# Changing a minibinder against bacterial (S)-1-phenylethanol dehydrogenase

Target, (S)-1-phenylethanol dehydrogenase: MTVLKPSHEGRVALVTGAARGIGQAIALKLAGHGAKLVLWDMDESQETAGMIEGANLIVTGDVSSAADWERIDREVQERFGGTDIVVNNAGMGSPKPIDELDIELWRKTFSINLDAHFLSAKQFVPQMRAKGWGRFVNISSNSIGLAIPGMSHYMASKMGVIGFVRGLANDVAASGITVNAVLPSITNTRLTQDMPEEEKRRTWETQAIKRFAEPSDIAGAICFLTSEDASFITGQALPVDGGQYKIS

Starting binder: MKIKIWRIFQEMAKEIRKEAEKDGISDKEVEQLLFQMETIILMYAEDEGDIDEVKRMFRYILREKFKDPDSVDSIMKVADIVQEELEKEES

Predicted structure:
Amino acid sequence: MTVLKPSHEGRVALVTGAARGIGQAIALKLAGHGAKLVLWDMDESQETAGMIEGANLIVTGDVSSAADWERIDREVQERFGGTDIVVNNAGMGSPKPIDELDIELWRKTFSINLDAHFLSAKQFVPQMRAKGWGRFVNISSNSIGLAIPGMSHYMASKMGVIGFVRGLANDVAASGITVNAVLPSITNTRLTQDMPEEEKRRTWETQAIKRFAEPSDIAGAICFLTSEDASFITGQALPVDGGQYKIS
Amino acid sequence: MKIKIWRIFQEMAKEIRKEAEKDGISDKEVEQLLFQMETIILMYAEDEGDIDEVKRMFRYILREKFKDPDSVDSIMKVADIVQEELEKEES
């Protein structure tokens, strides 16, 4: 007789952008599967922490700051002994057409959406190599496949995530570390709930699954990709978008 | 201002359809335009952008789509009128 344990039991998972939305749903999903959670946001993650019955650690910091990654890693090592899973979910994406886009917004977008992913790898790959196990899941966007004006900085950064995932996967595969990107569509929020019905239908009409994604739809994919069962999946970009954008 | 922006957008969409008929823009092209505009609203809301930033992006998109600048002005005038009406209700 085999006794099954929770899929993430004994794992320590760090989630950026954890205070609300998709990041909150990811944290709740992983905790429900036995993970210990590090909840990182610029804002306080007290609400998310209150929803978790298991062990968790609230941290605040700027994901674009190398010093903050170093400090937070020390905190996590003191509390939990290290990190097994990193979900890079924090991001930004204010539209700006090329005529109005300045270098400061370009650099800010890259610092949050891409550089942070690099910093997380610099911080955690060494300890994951020492364990012979690790998971990175980096949030890109399915909007890289859509014709939306004002997105050159955003799409460049989110395509950069896919490129980084491919390159990092090759560097770390021999150590039992997998690295993947997830590309969400528009996810259900209060703003989408307030949309009139015609506007809702137009937004998801090009999806095969005719509804907005729920944060839990995204969290389910992350939960799988960070499990032992995903050990042969690395370097990949996975749309979780109801079939809106098909990239291969 | 969530309810406000969708109300403004719905009235703009009516004017967009009217101007598109005059400019020979197909129904399919109009639906794509409206999808782009909806997506812009949702992206600005994620970054806590204000309605004026959304309206500036709308003017940019409309100018790229409509050859006649009077069409763009008519559509944006509708947005301004509806916004002013809604702001009076709040003061």
């Amino acid at each position: 007789m085999t006794v099954l344990k929770p899929s993430h039991e004994g794992r320590v998972a760090l989630v950026t952008g954890a205070a609300r939305g998709i990041g909150q749903a990811i944290a709740l999903k992983l905790a429900g599967h036995g993970a210990k959670l590090v909840l990182w946001d610029m804002d306080e993650s007290q609400e998310t922490a209150g929803m978790i019955e298991g062990a968790n650690l609230i941290v605040t910091g700027d994901v674009s700051s190398a010093a903050d990654w170093e400090r937070i890693d020390r905190e996590v090592q003191e509390r939990f002994g290290g990190t097994d899973i990193v979900v890079n979910n924090a991001g930004m994406g204010s539209p700006k057409p090329i005529d109005e886009l300045d270098i400061e917004l370009w650099r800010k977008t890259f610092s949050i959406n891409l550089d942070a992913h690099f910093l997380s790898a610099k911080q955690f790959v060494p300890q994951m190599r020492a364990k012979g196990w690790g998971r990175f899941v980096n949030i890109s966007s399915n909007s890289i496949g859509l014709a939306i004006p004002g997105m050159s900085h955003y799409m460049a950064s989110k395509m950069g995530v896919i490129g980084f995932v491919r390159g990092l996967a090759n560097d770390v595969a021999a150590s039992g570390i997998t690295v993947n990107a997830v590309l969400p569509s528009i996810t259900n929020t209060r703003l989408t709930q307030d949309m009139p019905e015609e506007e809702k239908r137009r937004t998801w009409e090009t999806q095969a699954i005719k509804r907005f994604a729920e944060p839990s739809d995204i969290a389910g994919a992350i939960c799988f990709l960070t499990s032992e069962d995903a050990s042969f999946i690395t370097g990949q970009a996975l749309p979780v978008d109801g079939g809106q954008y098909k990239i291969s | 201002m969530k309810i406000k922006i969708w109300r403004i957008f719905q009235e703009m969409a009516k004017e967009i359809r009217k101007e598109a008929e005059k400019d020979g823009i197909s129904d399919k092209e109009v639906e794509q335009l409206l999808f782009q505009m909806e997506t812009i609203i949702l992206m600005y809301a994620e970054d806590e952008g204000d309605i004026d930033e959304v309206k500036r992006m709308f003017r940019y998109i409309l100018r790229e789509k409509f050859k006649d600048p009077d069409s763009v002005d008519s559509i944006m005038k509708v947005a301004d009128i509806v916004q002013e009406e809604l702001e009076k209700e709040e003061s």

All structures and binding outcomes here are computational predictions, not measurements.

## Variant 1: Q10→L + E38→N + D47→S

In the starting binder, Q10 on helix 1 rests against target P196, and D47 on helix 2 has no steady partner. E38, also on helix 2, forms a salt bridge with target R202 and a hydrogen bond with T203, but sits near the target's negative E199.

Checked in silico, the trio looks like a wash, so the starting design remains the current lead. L10 still meets target P196, N38 hydrogen-bonds to target E199, and S47 grazes target G93 and S94. Relief from charge repulsion may be offset by the lost bonds and by binder W6 and L42 leaving target L191.

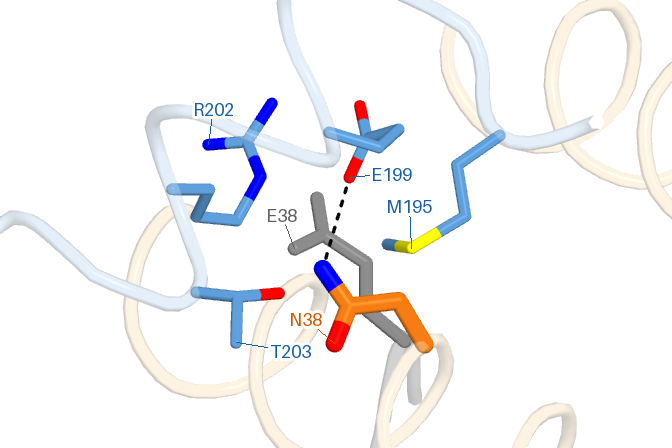
E38→N beside target M195, E199, R202 and T203, with the old side chain gray, the new one orange and target residues blue. Each close-up shows one of several predicted models, with close polar atoms joined by dashes; the discussion ignores those that don't recur across predictions.

## Variant 2: I3→K + E38→N + I61→M

Binder I3 on helix 1 touches target D194, E38 lies against target E199 and R202, and I61 on helix 3 meets target P149.

Relative to the current lead, this set is predicted to benefit binding, and all three changes carry forward. K3 and M61 keep the same partners, while N38 hydrogen-bonds to both the side chain and backbone of target E199. A neutral amide plausibly suits that acidic neighbor, as lysine may suit target D194. However, E38→N also appeared in the neutral first variant, so it cannot take the credit alone.

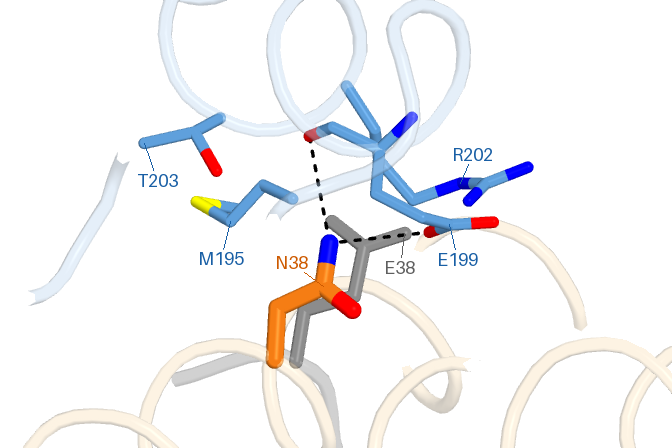
E38→N with target M195, E199, R202 and T203.

## Variant 3: F35→Y

On binder helix 2, F35 nestles among target L146, I148, R202 and T203.

The change is modelled as neutral for binding, and F35 stays. Tyrosine adds a hydrogen bond to target Q244 but gives up L146. A hydroxyl must shed water to bond at an interface, which may leave little net gain.

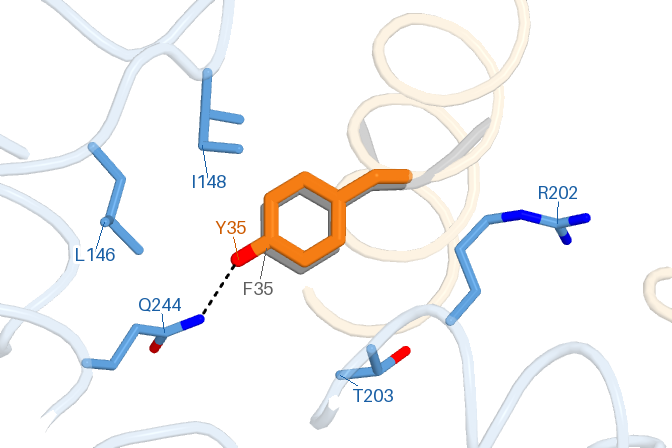
F35→Y among target L146, I148, R202, T203 and Q244.

## Variant 4: E31→K + Y44→W + R56→L

On binder helix 2, E31 forms a salt bridge with target R202, while Y44 lies against target S94 and P95 and bonds to the proline's backbone. R56 on helix 3 has no steady target contact.

In silico, this looks like a downgrade, and it is dropped. K31 and W44 only skim target R202 and P95, respectively, though L56 reaches target E100. Replacing a salt bridge with like charges is a plausible cause, but the bulkier tryptophan could contribute.

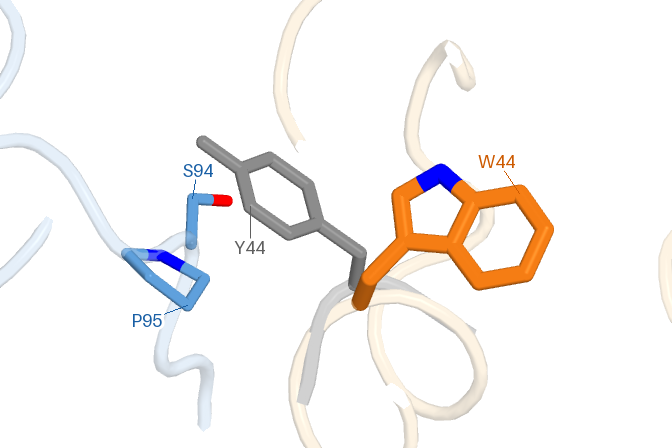
Y44→W next to target S94 and P95.

## Variant 5: A45→G + E46→N + M57→Q

Binder A45 and E46 on helix 2 both meet target L191, the alanine only faintly. M57 on helix 3 spans target P97 and P149.

The combination is predicted to be detrimental to binding, so the current lead stands. G45 and N46 keep similar contacts, while Q57 loses target P149 and binder D47 loses its backbone bonds to target G93 and S94. Glutamine probably fits the nonpolar proline rings less well than methionine, and glycine may loosen the helix.

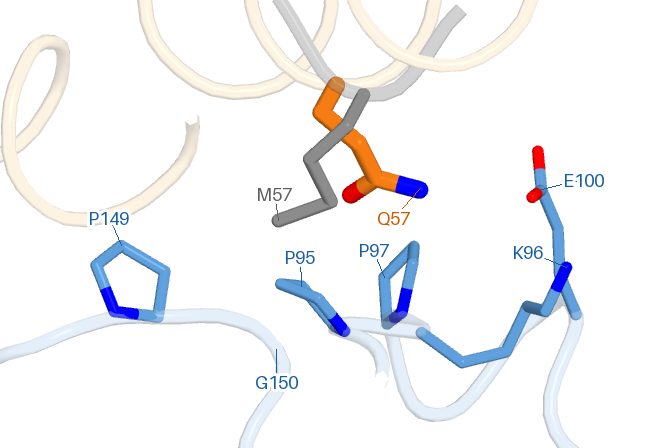
M57→Q near target P95, P97, E100 and P149.

## Variant 6: F9→L

F9 on binder helix 1 leans on target E199.

The change is computed to be neutral for binding and is not kept. The smaller leucine hardly reaches target E199, while binder N38 gains a hydrogen bond to target T203. The aromatic ring itself seems dispensable.

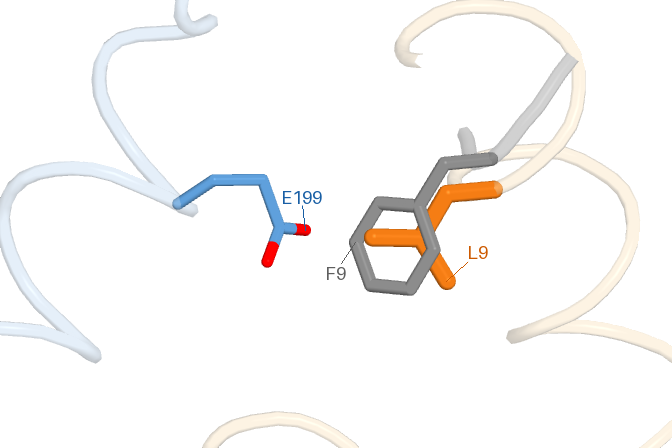
F9→L beside target E199.

## Variant 7: F9→Y + E31→K + Q36→E

Binder F9 contacts target E199, and E31 pairs with target R202. Q36 on helix 2 touches target P149 and hydrogen-bonds to the backbone of A147.

Checked computationally, these changes look like a step down, and none is kept. Y9 bonds to target E199 and K31 finds a salt bridge with target E205, but the R202 pairing is gone. Binder E36 and N38 also lack the bonds to the target backbone. Glutamate cannot donate a hydrogen bond as glutamine does, which may explain part of the decline.

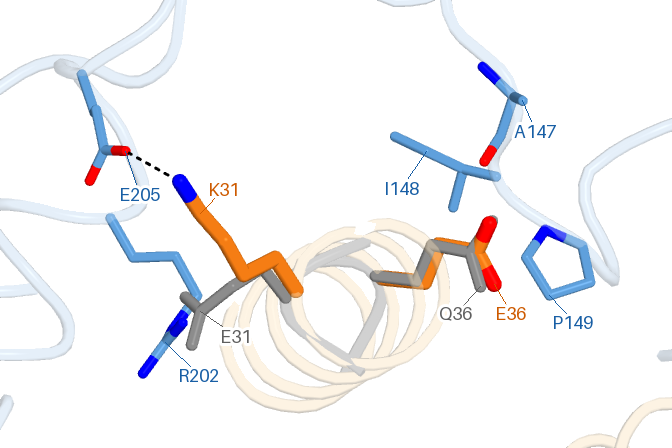
Q36→E and E31→K with target A147, I148, P149, R202 and E205.

## Variant 8: K2→S + Y44→S + E64→Q

K2 on binder helix 1 brushes target D194, Y44 sits against target S94 and P95, and E64 on helix 3 has no steady partner.

Against the current lead, the expected effect on binding is neutral, so nothing carries forward. S2 hydrogen-bonds to target D194 and binder E53 pairs with target K96, while S44 nearly loses target P95. Either gains and losses cancel, or the tyrosine matters less than its contacts suggest.

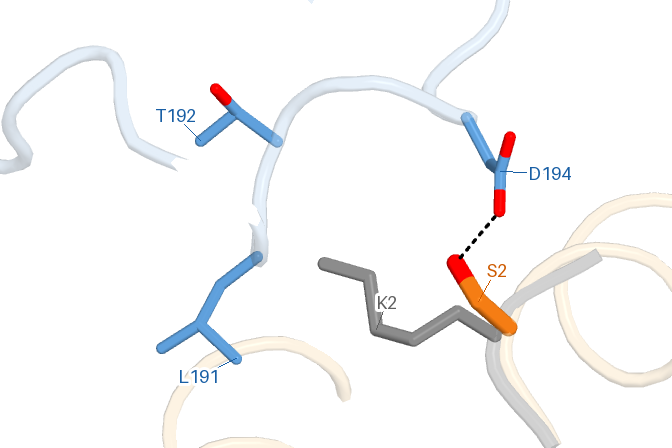
K2→S near target L191, T192 and D194.

## Variant 9: D47→N

In the current lead, binder D47 lies along a target loop, touching M92 and hydrogen-bonding to G93 and S94.

The change is predicted to help binding, and N47 joins the current lead. It keeps a backbone bond to target G93 and rests against G93 and S94. With fewer hydrogen bonds than before, the contacts alone do not explain the gain. A neutral amide may simply cost less to withdraw from water than a carboxylate.

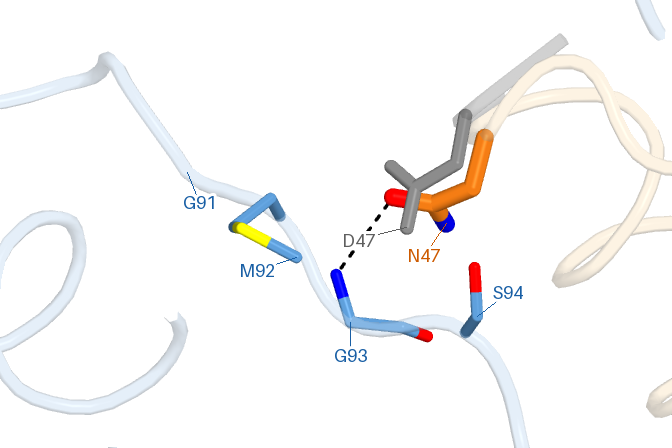
D47→N along target G91, M92, G93 and S94.

## Variant 10: F9→P

Binder F9 sits within helix 1, its ring against target E199.

In silico, this looks like a major downgrade, and F9 stays. P9 has no steady target contact, binder W6 shifts from target E199 toward L191, and binder N38 loses its bond to the target backbone. Since leucine was tolerated with little contact, the likely cause is proline distorting the helix, as it lacks the backbone NH that helical bonding needs.

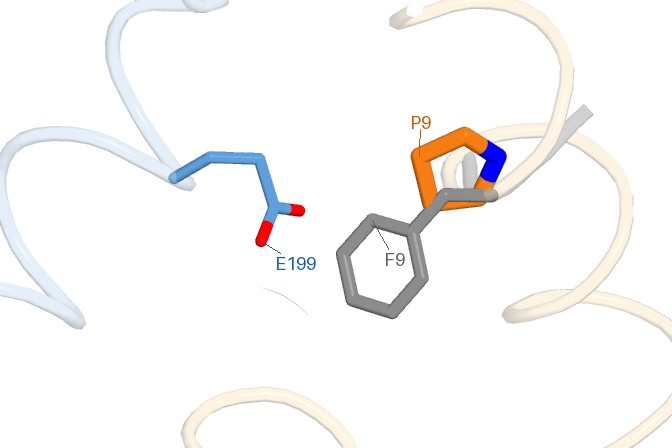
F9→P beside target E199.

## Variant 11: K2→S + T39→I + A45→L

Binder K2 and A45 make only glancing contact with target D194 and L191, respectively. T39, midway along helix 2, touches target I148.

This set is predicted to be beneficial for binding and becomes the current lead. I39 spans target I148 and I186, S2 bonds to target D194, and N38 gains a bond to target T203. L45 remains marginal. Isoleucine filling a hydrophobic patch is an attractive explanation, especially as K2→S appeared in a neutral variant, but no variant isolates it.

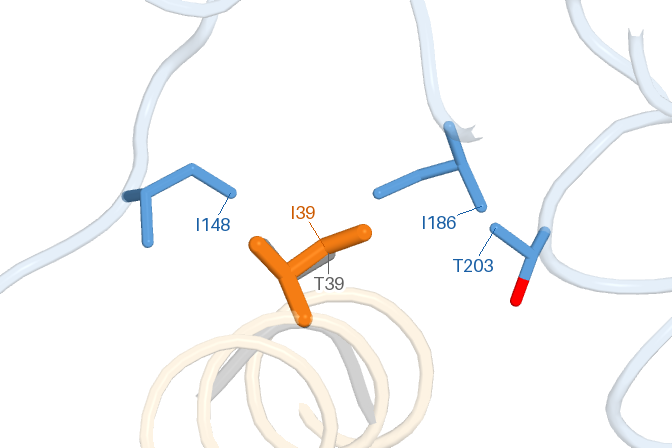
T39→I among target I148, I186 and T203.

## Variant 12: R7→K

R7 on binder helix 1 has no lasting contact with the target.

The change is neutral for modelled binding, so R7 stays. Lysine finds no partner either and preserves the charge, which probably explains the result.

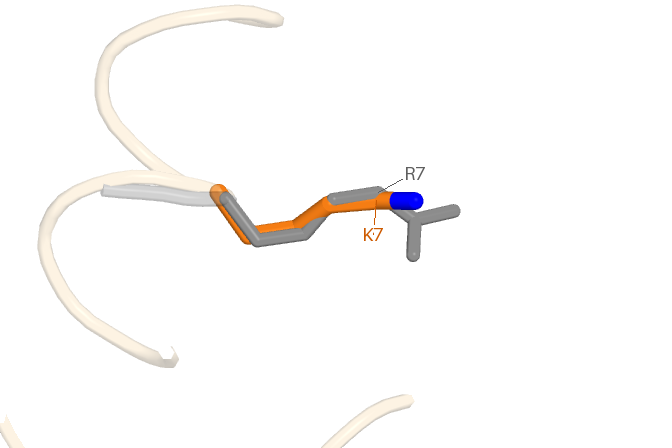
R7→K, with no target residue close enough to draw.

## Variant 13: I51→V

Binder I51 lies on helix 3 and does not steadily engage the target.

Checked in silico, the swap looks like a wash and is left behind. Valine also stays clear of the target, and the fold apparently tolerates the smaller side chain.

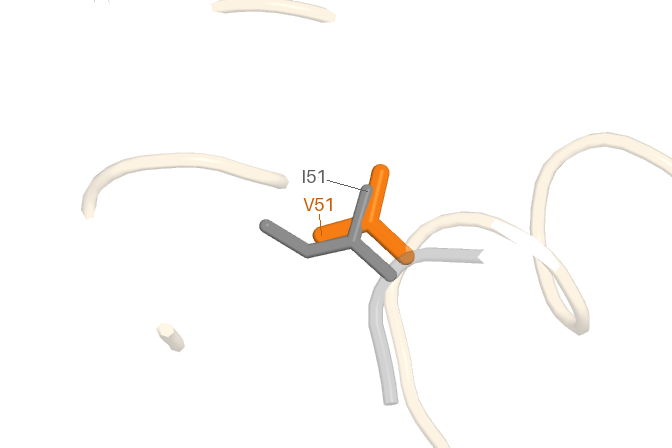
I51→V, with no target residue in drawing range.

## Variant 14: P69→Q

P69 on binder helix 4 has no regular partner on the target.

Relative to the current lead, the change is expected to be neutral for binding, and P69 remains. Glutamine makes no steady contact either, suggesting that this position has little influence on the interface.

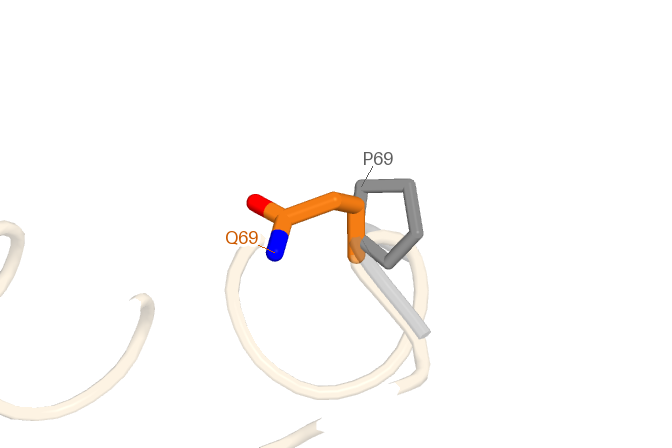
P69→Q, with no target residue near enough to show.

## Variant 15: R17→K + Y44→A + D68→S

R17 on binder helix 1 sits near the similarly charged target R202. Y44 touches target P95 and bonds to its backbone, while D68, in a binder loop, has no steady contact.

Together the changes are computed to be neutral for binding and are not adopted. K17 leaves the like charges close, S68 finds no partner, and A44 scarcely reaches target P95. Again the tyrosine seems replaceable, although a new contact between binder M57 and target G150 could compensate.

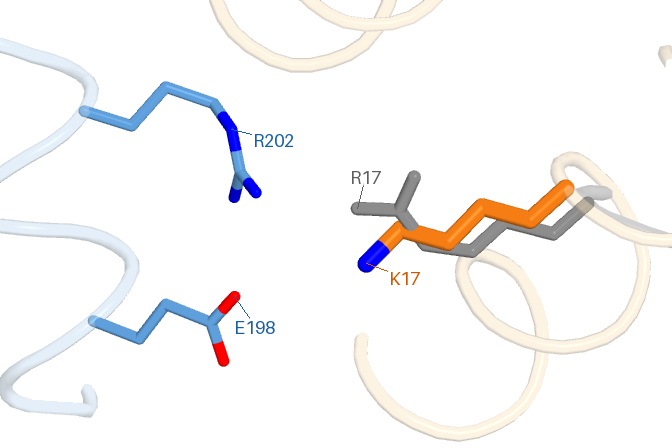
R17→K near target E198 and R202.

## Variant 16: L42→I + Y44→F + E46→Q

Along binder helix 2, L42 fits against target I186, T192 and M195, Y44 against target P95, and E46 against target L191.

In silico, this comes out about even, leaving the current lead unchanged. I42 loses target T192, F44 keeps target P95 without the hydrogen bond, and Q46 still meets target L191. These conservative swaps probably preserve enough of the nonpolar contact.

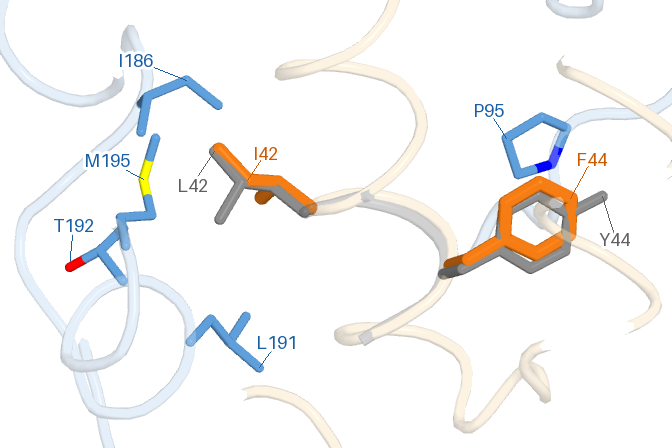
L42→I and Y44→F with target P95, I186, L191, T192 and M195.

## Variant 17: S2→R + W6→L + Q36→W

Binder S2 bonds to target D194, and W6 on helix 1 covers target D194, M195, P196 and E199. Binder Q36 bonds to the backbone of target A147 and touches P149.

The changes are predicted to hurt binding badly and are discarded. R2 forms a salt bridge with target D194, but L6 retains only a faint contact there. W36 spreads over target L146 through P149 without the backbone bond, while binder F35 loses target I148 and N38 loosens its hold on target E199. Losing the broad ring at position 6 and crowding position 36 could both contribute.

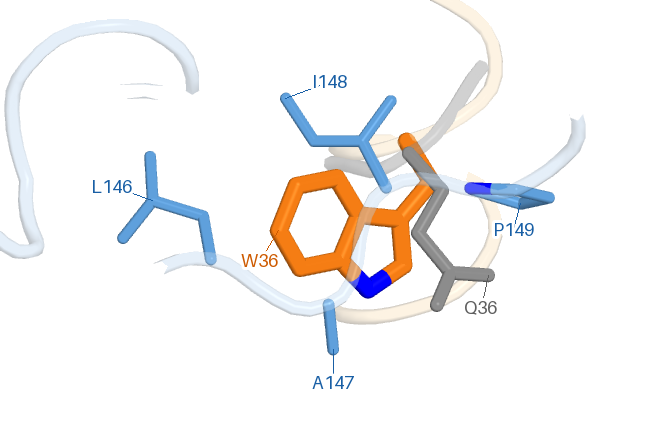
Q36→W against target L146, A147, I148 and P149.

## The final design

The best design is variant 11, predicted to bind far better than the start, with a confidently modelled interface. It carries K2→S + I3→K + E38→N + T39→I + A45→L + D47→N + I61→M.

Final binder: MSKKIWRIFQEMAKEIRKEAEKDGISDKEVEQLLFQMNIIILMYLENEGDIDEVKRMFRYMLREKFKDPDSVDSIMKVADIVQEELEKEES

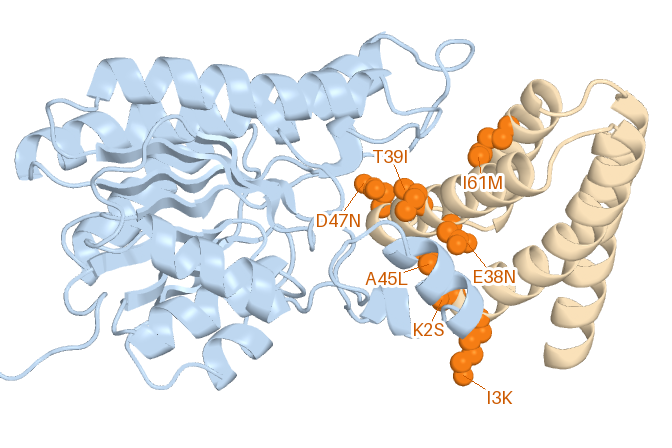
The final complex, with the target pale blue, the binder pale orange and side chains that differ from the start as orange spheres.

## What this target wants from a binder

The predictions favor a hydrophobic face on binder helix 2. F35, I39, I40 and L42 together cover target I148, I186 and M195, while M43 meets target P95, M151 and Y154. On helix 3, M57, Y60 and M61 supply nonpolar surface for target P97 and P149. On helix 1, the large W6 ring covers target D194 through P196, with S2 and K3 alongside.

Among the binder's polar positions, the predictions favor neutral amides. N47 at the target's G93–S94 loop has the clearest support, since it improved predicted binding on its own. N38 beside target E199 and Q36 at the backbone of target A147 are supported only by combined changes, as is an acid at position 31 facing target R202.

The clearest thing to avoid is proline within helix 1 at position 9. Lysine at 31, replacing Q36, shrinking W6, glycine at 45 and a polar residue at 57 all appear in variants with weaker predicted binding, though none was tested alone. Binder position 44 seems to accept serine, alanine or phenylalanine, with tryptophan in doubt, and the changes tried away from the interface at 7, 51 and 69 bring no predicted gain.